Fitting a minibinder to a DUF386 domain-containing protein

The chemical problem at this site is that greasy and charged groups sit side by side. The target, a DUF386 domain-containing protein from an Oscillospiraceae bacterium, presents strands and loops where leucine, valine and tyrosine are mixed with glutamate, arginine and lysine. A binder has to cover the nonpolar parts while leaving the polar groups with partners or access to water.

Target sequence: MERMFTMIVDVLENAARYEGLHESFKKAFDFIREAVKNEPEVGRYEIDGDKIFALVQEYEPREVAETNWEAHKKYIDIQYLYSGAEIICWDTIKNLPAGTVFDDAKDRYLYKADSFAPVPLMAGTFGIYFPEDLHRPMEAYNGISPVKKIVVKVLL

Starting design, a 71-residue minibinder: MTERELMRRIIAAIEKKLGVELSEEEKEEIMAGVEYMEESGPSFTEEQMAKQLEFNARKAVRKRRAREGRQ

This is the structural model for those sequences.
Amino acid sequence: MERMFTMIVDVLENAARYEGLHESFKKAFDFIREAVKNEPEVGRYEIDGDKIFALVQEYEPREVAETNWEAHKKYIDIQYLYSGAEIICWDTIKNLPAGTVFDDAKDRYLYKADSFAPVPLMAGTFGIYFPEDLHRPMEAYNGISPVKKIVVKVLL
Amino acid sequence: MTERELMRRIIAAIEKKLGVELSEEEKEEIMAGVEYMEESGPSFTEEQMAKQLEFNARKAVRKRRAREGRQ
């Protein structure tokens, strides 16, 4: 059942609790556990063909006006904070603004809206965002510190 | 103009600002860092792209200096 769960936020040490939710989650979290043994390099990593891949990103978080809400239809996001901190806001897909256009090539909705349900993620923390989870990442939390983030995309 | 051509123009301005000359390998790394973000997030405005390219360039310079300090 694709819709048994909504957003999950937890620490990496607890990831095993969620590995039964999708056949690819163990591989995704195994990638993260291995990557954090050494500082991961920015890049794109193929884990299992198109079923699982990761993007390692590094950036300064932004002020709210420079952030965007997004959601995906084909891939589940696992967003792990390796270093730094950011707010990732959450909302239910039921609140997707009418007329928001889906970009099939990028597998995303993208739009601007006010803050809702801000969730701070700090180093060692991950969020899992299913297709029903609207999310707005990259917002600065407690000042501007560089964020290094591992985003694992898991094909639904 | 392609996005990479735009990024190269911005990197040239960053080189002048920082007083550095970046290798072609470093420039590729700096540009790729923007592209990896765009793969999972929004497209950048030119202003946002310039900020990210400068962040990536400063990181590349720190990496170069760290390698040189190890020798």
């Amino acid at each position: 059942m694709e819709r048994m769960f909504t957003m999950i936020v937890d620490v990496l040490e607890n990831a095993a609790r969620y590995e039964g939710l999708h056949e690819s989650f163990k591989k995704a979290f195994d990638f993260i556990r291995e990557a954090v043994k050494n500082e991961p390099e920015v890049g794109r990593y193929e884990i299992d063909g198109d079923k699982i891949f990761a993007l390692v990103q590094e950036y300064e978080p932004r002020e709210v006006a420079e952030t965007n809400w997004e959601a995906h239809k084909k891939y589940i996001d696992i967003q792990y904070l390796y270093s730094g901190a950011e707010i990732i806001c959450w909302d239910t897909i039921k609140n997707l603004p009418a007329g928001t256009v889906f970009d099939d090539a990028k597998d995303r909705y993208l739009y601007k809206a006010d803050s809702f349900a801000p969730v701070p993620l700090m180093a060692g923390t991950f969020g899992i965002y299913f297709p029903e989870d609207l999310h707005r990442p990259m917002e600065a939390y407690n000042g501007i510190s560089p964020v290094k983030k591992i985003v694992v995309k898991v094909l639904l | 103009m392609t996005e990479r051509e735009l990024m190269r123009r911005i990197i040239a301005a960053i080189e002048k600002k920082l007083g550095v000359e970046l290798s072609e390998e470093e420039k590729e790394e700096i540009m790729a860092g923007v592209e990896y973000m765009e793969e999972s997030g929004p497209s950048f405005t030119e202003e946002q792209m310039a900020k990210q390219l400068e962040f990536n360039a400063r990181k590349a310079v720190r990496k170069r200096r760290a390698r040189e300090g190890r020798q």

The binder meets this surface with its second helix, its third helix and the loop between them. Each trial makes one mutation in the binder and is compared with the current lead, initially the starting design. All structures and outcomes here are predictions from a model, and none has been checked by experiment.

Trial 1. Mutating phenylalanine 55 to alanine, in the third helix, makes computed binding go down sharply. The ring normally rests against the target's Glu58, Tyr59, Glu60 and Pro146. The alanine variant cannot be placed reliably on the target, so its contacts are unknown, but a methyl group is probably too small to cover that patch.

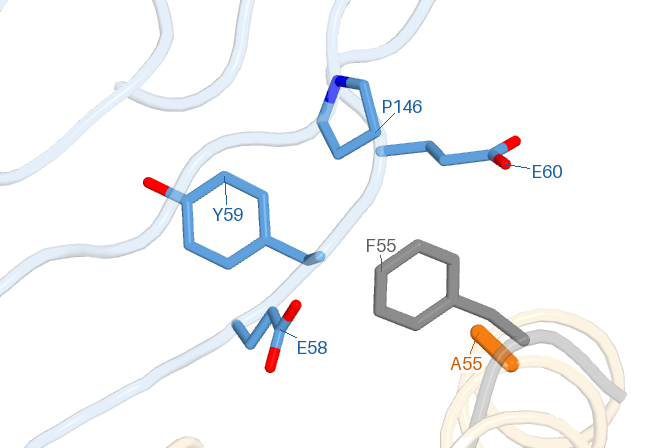
Phenylalanine 55 to alanine beside the target's Glu58, Tyr59, Glu60 and Pro146, with the old side chain gray, the new one orange and target residues blue. Each close-up shows one of several predicted models, with close polar atoms joined by dashes; the text counts only contacts that most of the models share.

Trial 2. With methionine 37 changed to phenylalanine, in the second helix, the design is predicted to bind much worse. Methionine touches the target's Gln57, Tyr59 and Met138, while phenylalanine keeps Tyr59 and Met138 but loses Gln57. A broad, rigid ring may fit poorly where a narrower side chain can settle in.

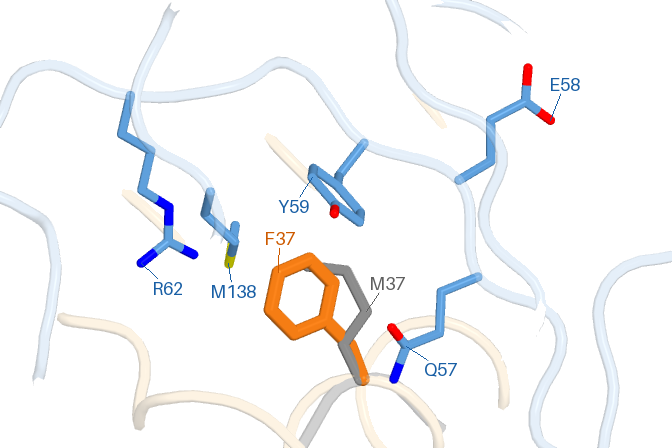
Methionine 37 to phenylalanine near the target's Gln57, Tyr59 and Met138.

Trial 3. The predicted effect of glutamine 52 to leucine is strongly negative. This third-helix glutamine hydrogen-bonds to the backbone of the target's Glu58 and lies against Tyr59. The model finds no dependable binding arrangement for the variant. Leucine is similar in size but cannot hydrogen-bond through its side chain, which suggests that the amide matters.

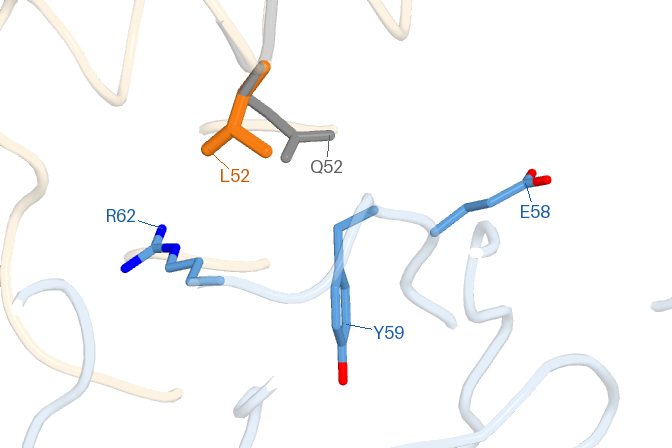
Glutamine 52 to leucine, laid onto the earlier design's pose, by the target's Glu58 and Tyr59.

Trial 4. Changing glutamine 48 to lysine, also in the third helix, gives a design that is inferior by the score. Glutamine only grazes the target's Arg62 and Glu66. Lysine lies along Glu66 and hydrogen-bonds to its backbone, and the binder's Glu39 gains packing with the target's Arg44. However, the new positive charge sits near the target's Arg62 and Lys112, and repulsion plausibly outweighs those gains.

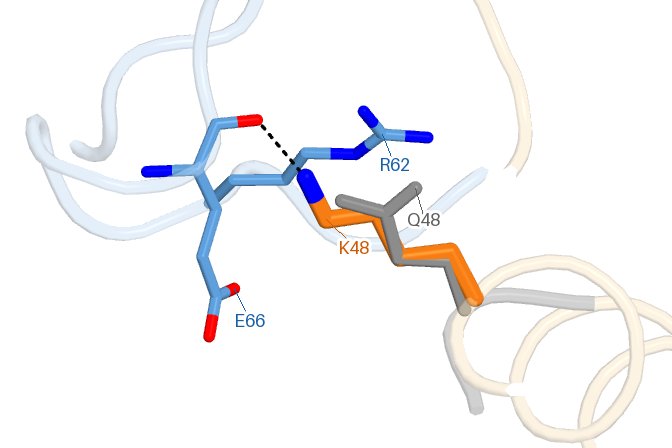
Glutamine 48 to lysine near the target's Arg62 and Glu66.

Trial 5. For methionine 37 to isoleucine, computed binding goes up. Isoleucine keeps the target's Gln57 and Tyr59 but gives up Met138, and the salt bridge from the binder's Lys51 to the target's Glu66 disappears. Those losses do not explain an improvement, though a compact, less flexible side chain may fit the remaining surface at lower cost. The design with Ile37 becomes the current lead.

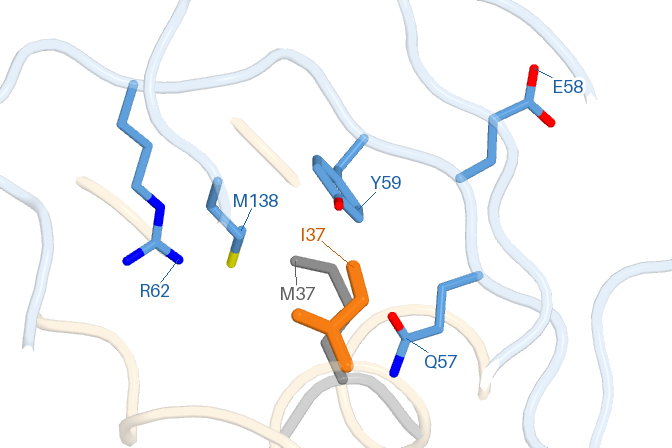
Methionine 37 to isoleucine near the target's Gln57, Tyr59 and Met138.

Trial 6. The variant taking serine 40 to glutamine, at the end of the second helix, is predicted to bind worse. Serine hydrogen-bonds to the target's Gln57. The longer glutamine instead reaches Leu55 and Lys153, hydrogen-bonding to the lysine. These new contacts apparently do not make up for losing the short link to Gln57.

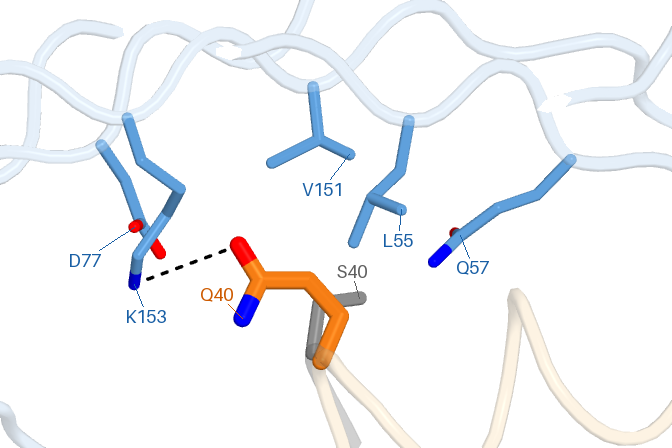
Serine 40 to glutamine among the target's Leu55, Gln57 and Lys153.

Trial 7. Mutating serine 40 to tyrosine has a negative predicted effect. The bond to the target's Gln57 is again lost, and the ring lies against Phe53, Asp107 and Lys153. Elsewhere, the binder's Glu38 gains a backbone hydrogen bond with the target's Lys106, and its Gln48 and Lys51 engage the target's Glu66, while its Tyr36 leaves the target's Leu55. Both replacements suggest that a small side chain able to pair with Gln57 suits this spot.

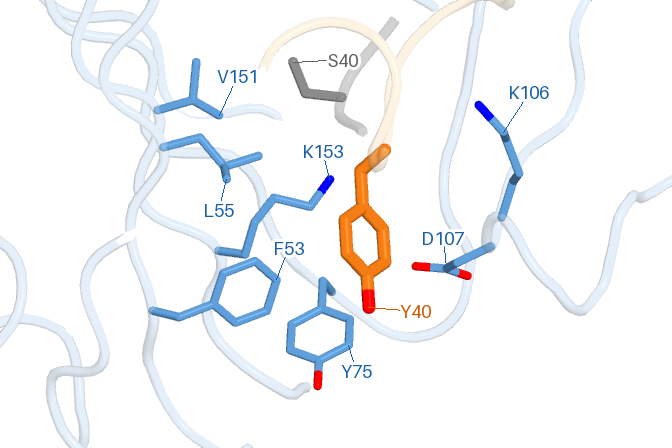
Serine 40 to tyrosine near the target's Phe53, Asp107 and Lys153.

Trial 8. Changing serine 43 to valine, in the connecting loop, gives a design that is superior by the score. Serine's hydrogen bond to the target's Lys106 gives way to nonpolar contact with Leu110 and a backbone hydrogen bond with Arg62. The binder's Glu39 also settles against the target's Arg44, and its Ser40 gains contact with Val151 and a backbone hydrogen bond with Lys153. Valine seems to seat this whole stretch more snugly. Val43 joins Ile37 in the current lead.

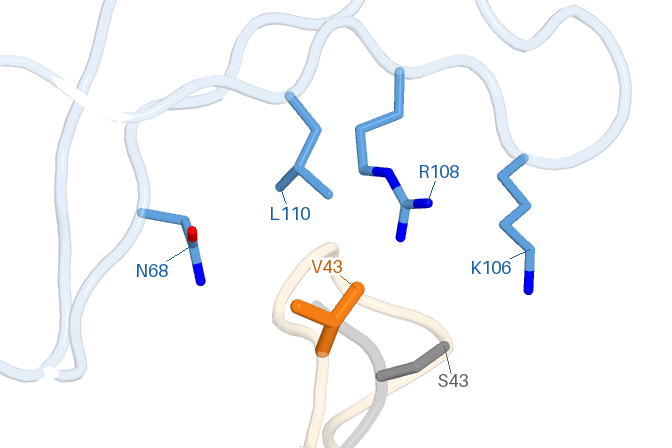
Serine 43 to valine near the target's Lys106, Arg108 and Leu110.

Trial 9. With glutamine 52 mutated to phenylalanine, computed binding goes down steeply. Glutamine's hydrogen bond to the backbone of the target's Glu58 is impossible for this ring. Aromatic contact with the target's Tyr59 is conceivable, but the variant's placement is too uncertain to show any. As with leucine, the missing amide is a likely cause.

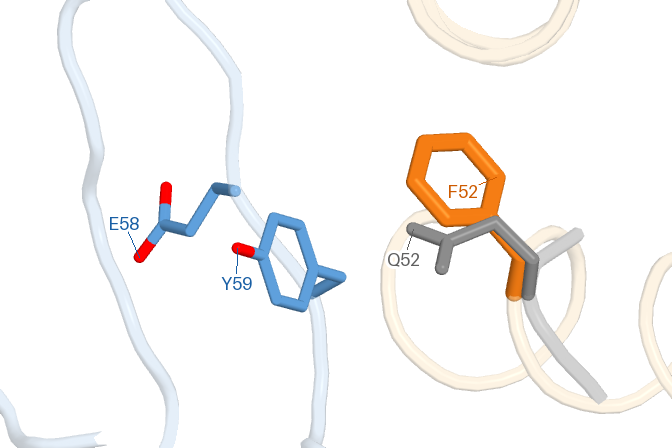
Glutamine 52 to phenylalanine, laid onto the earlier design's pose, by the target's Glu58 and Tyr59.

Trial 10. Shortening glutamate 39 to aspartate, in the second helix, leaves computed binding about level. Glutamate forms a salt bridge with the target's Arg44 and rests against both Arg44 and Leu55. Aspartate keeps the charge but touches only Leu55, so the salt bridge appears to contribute little overall. The current lead keeps Glu39.

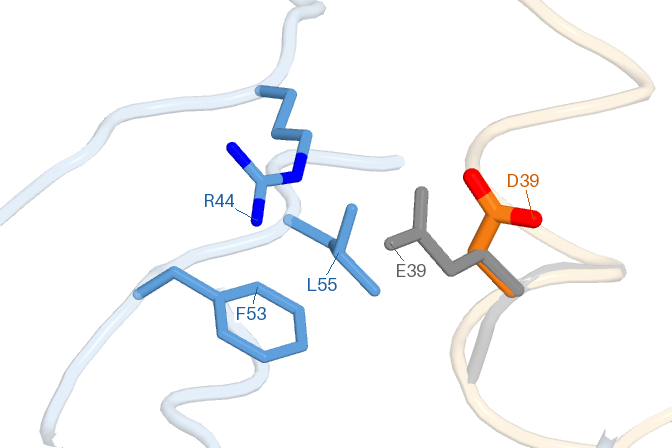
Glutamate 39 to aspartate near the target's Arg44, Phe53 and Leu55.

Trial 11. The predicted effect of glutamate 39 to methionine is roughly neutral. Methionine stays against the target's Leu55 and loses Arg44, and the backbone hydrogen bond between the binder's Ser40 and the target's Lys153 also goes. Even removing the charge is tolerated, perhaps because water competes well with that salt bridge.

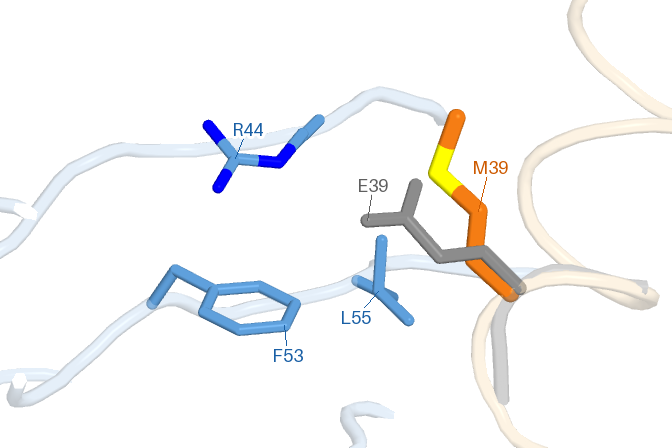
Glutamate 39 to methionine near the target's Arg44, Phe53 and Leu55.

Trial 12. Mutating glutamine 52 to tyrosine yields a design that is far inferior by the score. Tyrosine still touches the target's Tyr59 but makes no hydrogen bond to the Glu58 backbone, and the binder's Phe55 loses its own contact with Tyr59. A hydroxyl on a bulky ring apparently cannot stand in for the amide. All three replacements point to that backbone bond as important.

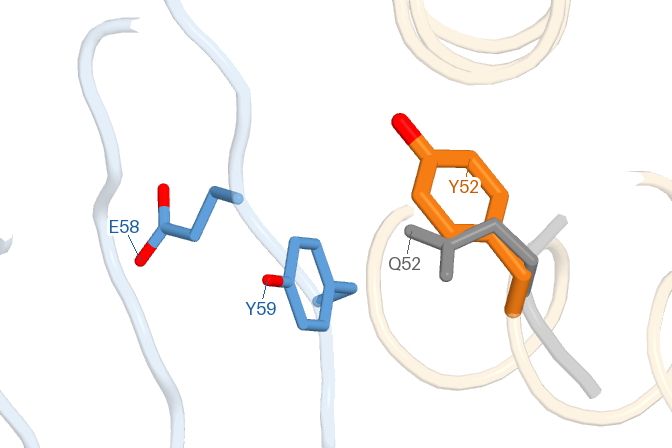
Glutamine 52 to tyrosine by the target's Glu58 and Tyr59.

Trial 13. The design with phenylalanine 55 changed to tyrosine is predicted to bind about as well as the current lead. The ring still covers the target's Glu58, Glu60 and Pro146, trading contact with Tyr59 for a hydrogen bond to Glu58. Set beside the alanine result, this suggests that the ring's bulk matters and the hydroxyl is optional. Phe55 stays.

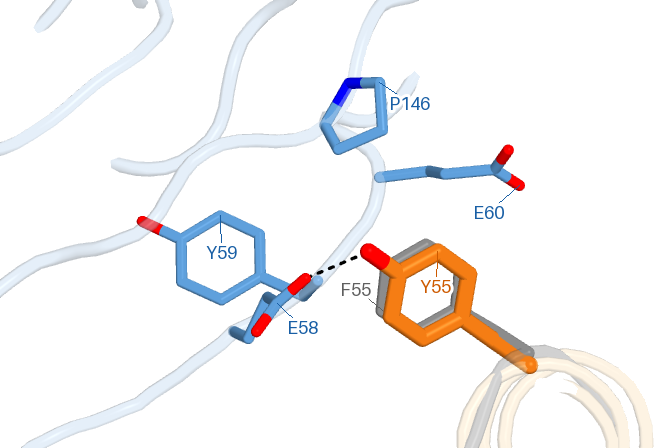
Phenylalanine 55 to tyrosine beside the target's Glu58, Tyr59, Glu60 and Pro146.

Trial 14. Computed binding hardly moves on mutating glutamate 39 to glutamine. A hydrogen bond replaces the salt bridge to the target's Arg44, contact with Leu55 persists, and the binder's Ser40 loses its backbone bond with the target's Lys153. Every residue tried at position 39 touches Leu55, and charge seems to make little difference.

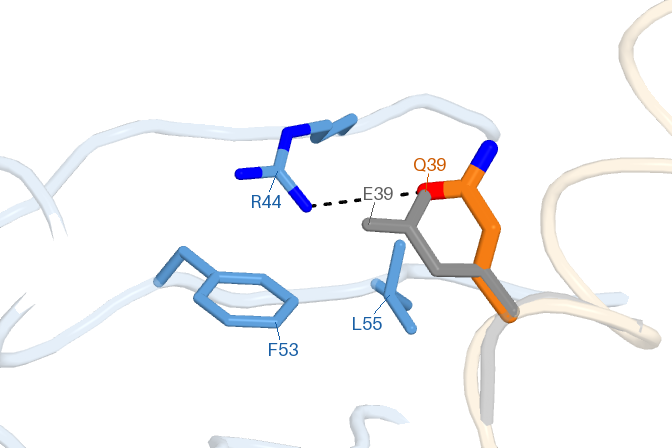
Glutamate 39 to glutamine near the target's Arg44, Phe53 and Leu55.

Trial 15. Changing glutamine 48 to leucine gives a variant predicted to bind far worse. In the current lead, this glutamine hydrogen-bonds to the backbone of the target's Glu66. Leucine just presses against Arg62 and Glu66, probably shielding polar groups from water without offering them a partner. The link from the binder's Ser40 to the target's Lys153 is lost too, though trials 11 and 14 tolerate that. Together with the lysine result, this suggests that position 48 suits a polar, uncharged side chain.

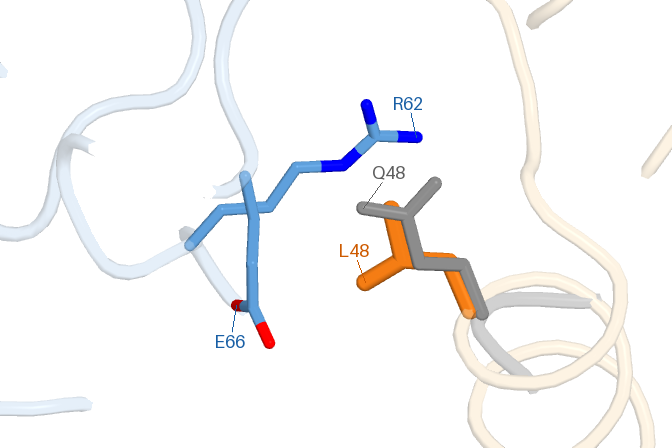
Glutamine 48 to leucine near the target's Arg62 and Glu66.

Trial 16. For lysine 59 to arginine, in the third helix, the score is essentially unchanged. Lysine lies along the target's Glu58 and forms a salt bridge with it, while sitting near the like-charged Lys148. Arginine keeps the bridge, rests against Val42 instead and avoids the close approach to Lys148. Either positive side chain seems to serve, and Lys59 is retained.

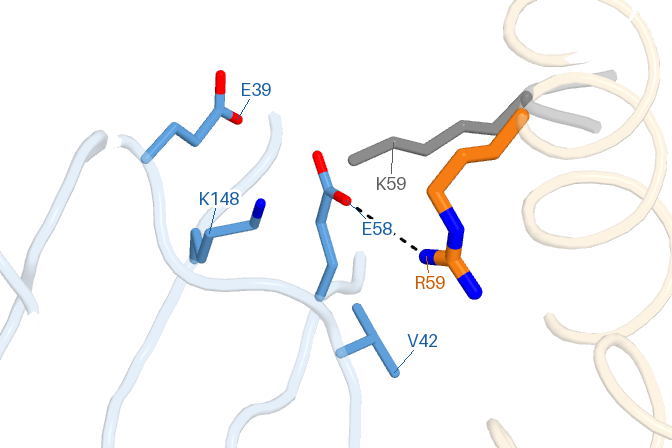
Lysine 59 to arginine near the target's Val42, Glu58 and Lys148.

Trial 17. Computed binding goes down with lysine 59 to tyrosine. The ring only brushes the target's Glu41, Glu58 and Lys148, and the salt bridge to Glu58 is gone. Since lysine and arginine both make that bridge, its loss is the likely reason, despite any relief from repulsion by Lys148.

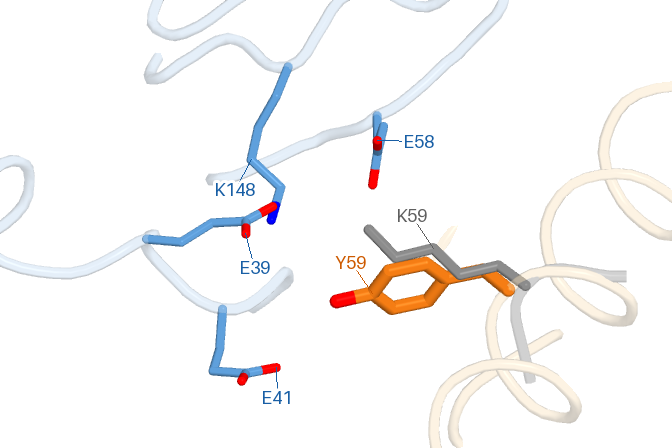
Lysine 59 to tyrosine near the target's Glu41, Glu58 and Lys148.

Trial 18. Mutating lysine 63 to glutamate, farther along the third helix, has no appreciable predicted effect. This lysine forms a salt bridge with the target's Glu41 in the starting design, but hardly reaches it in the current lead. Glutamate makes no lasting contact with the target. The position appears too peripheral for a charge reversal to matter, and the mutation is not kept.

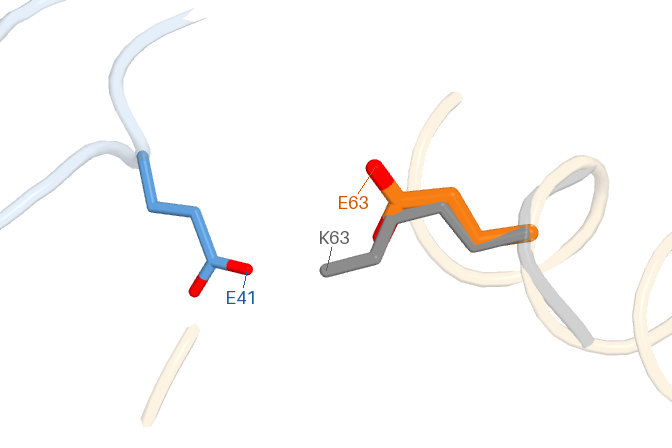
Lysine 63 to glutamate near the target's Glu41.

Trial 19. With valine 43 mutated to aspartate, the predicted effect is negative. Aspartate forms salt bridges with the target's Lys106 and Arg108, and the binder's Pro42 gains contact with the target's Asn68. But valine's contacts with Leu110 and Arg62 vanish, along with the neighboring gains from trial 8. Like serine, aspartate engages Lys106, which seems to seat the loop less favorably than nonpolar contact with Leu110 does.

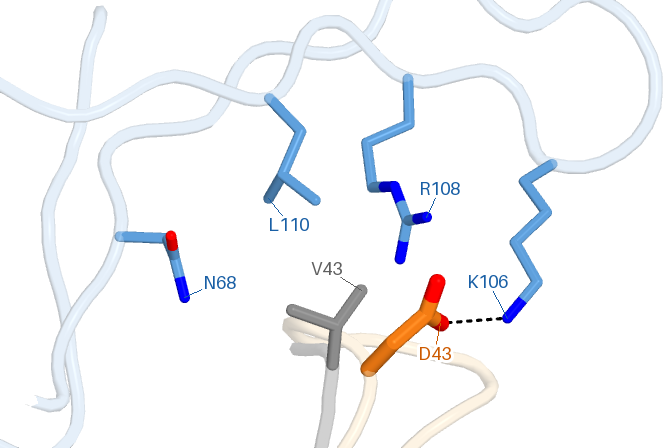
Valine 43 to aspartate near the target's Lys106, Arg108 and Leu110.

The best design overall carries methionine 37 to isoleucine and serine 43 to valine. It is predicted to bind much better than the starting design, and its interface is modelled with confidence.

Final sequence: MTERELMRRIIAAIEKKLGVELSEEEKEEIMAGVEYIEESGPVFTEEQMAKQLEFNARKAVRKRRAREGRQ

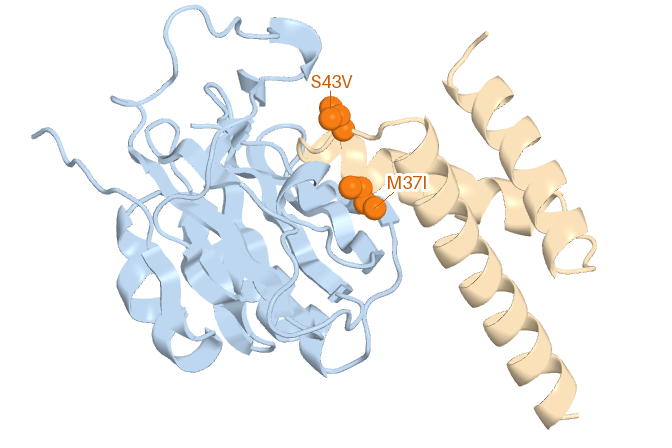
The final complex, with the target pale blue, the binder pale orange and the side chains that differ from the start as orange spheres.

So what does this target want from a binder? The predictions favor close engagement of its stretch from Gln57 to Glu60. On the binder's third helix, that means glutamine at 52 to hydrogen-bond with the target's Glu58 backbone, phenylalanine or tyrosine at 55 to cover the patch by Pro146, and lysine or arginine at 59 to pair with Glu58. A neutral amide at 48 suits the target's Glu66 backbone.

In the second helix and loop, they favor compact side chains: isoleucine at 37 against the target's Gln57 and Tyr59, serine at 40 bonded to Gln57, and valine at 43 against Leu110. The binder's Tyr36, Gly41 and Pro42 also touch the target, but their importance is untested. Positions 39 and 63 tolerate the changes tried.

The predictions argue against leucine or aromatic rings at 52, lysine or leucine at 48, alanine at 55, phenylalanine at 37, larger side chains at 40, aspartate at 43 and tyrosine at 59. Salt bridges need judging individually: the one to the target's Glu58 appears useful, the one to Arg44 looks dispensable, and those to Lys106 and Arg108 do not repay the contacts they displace.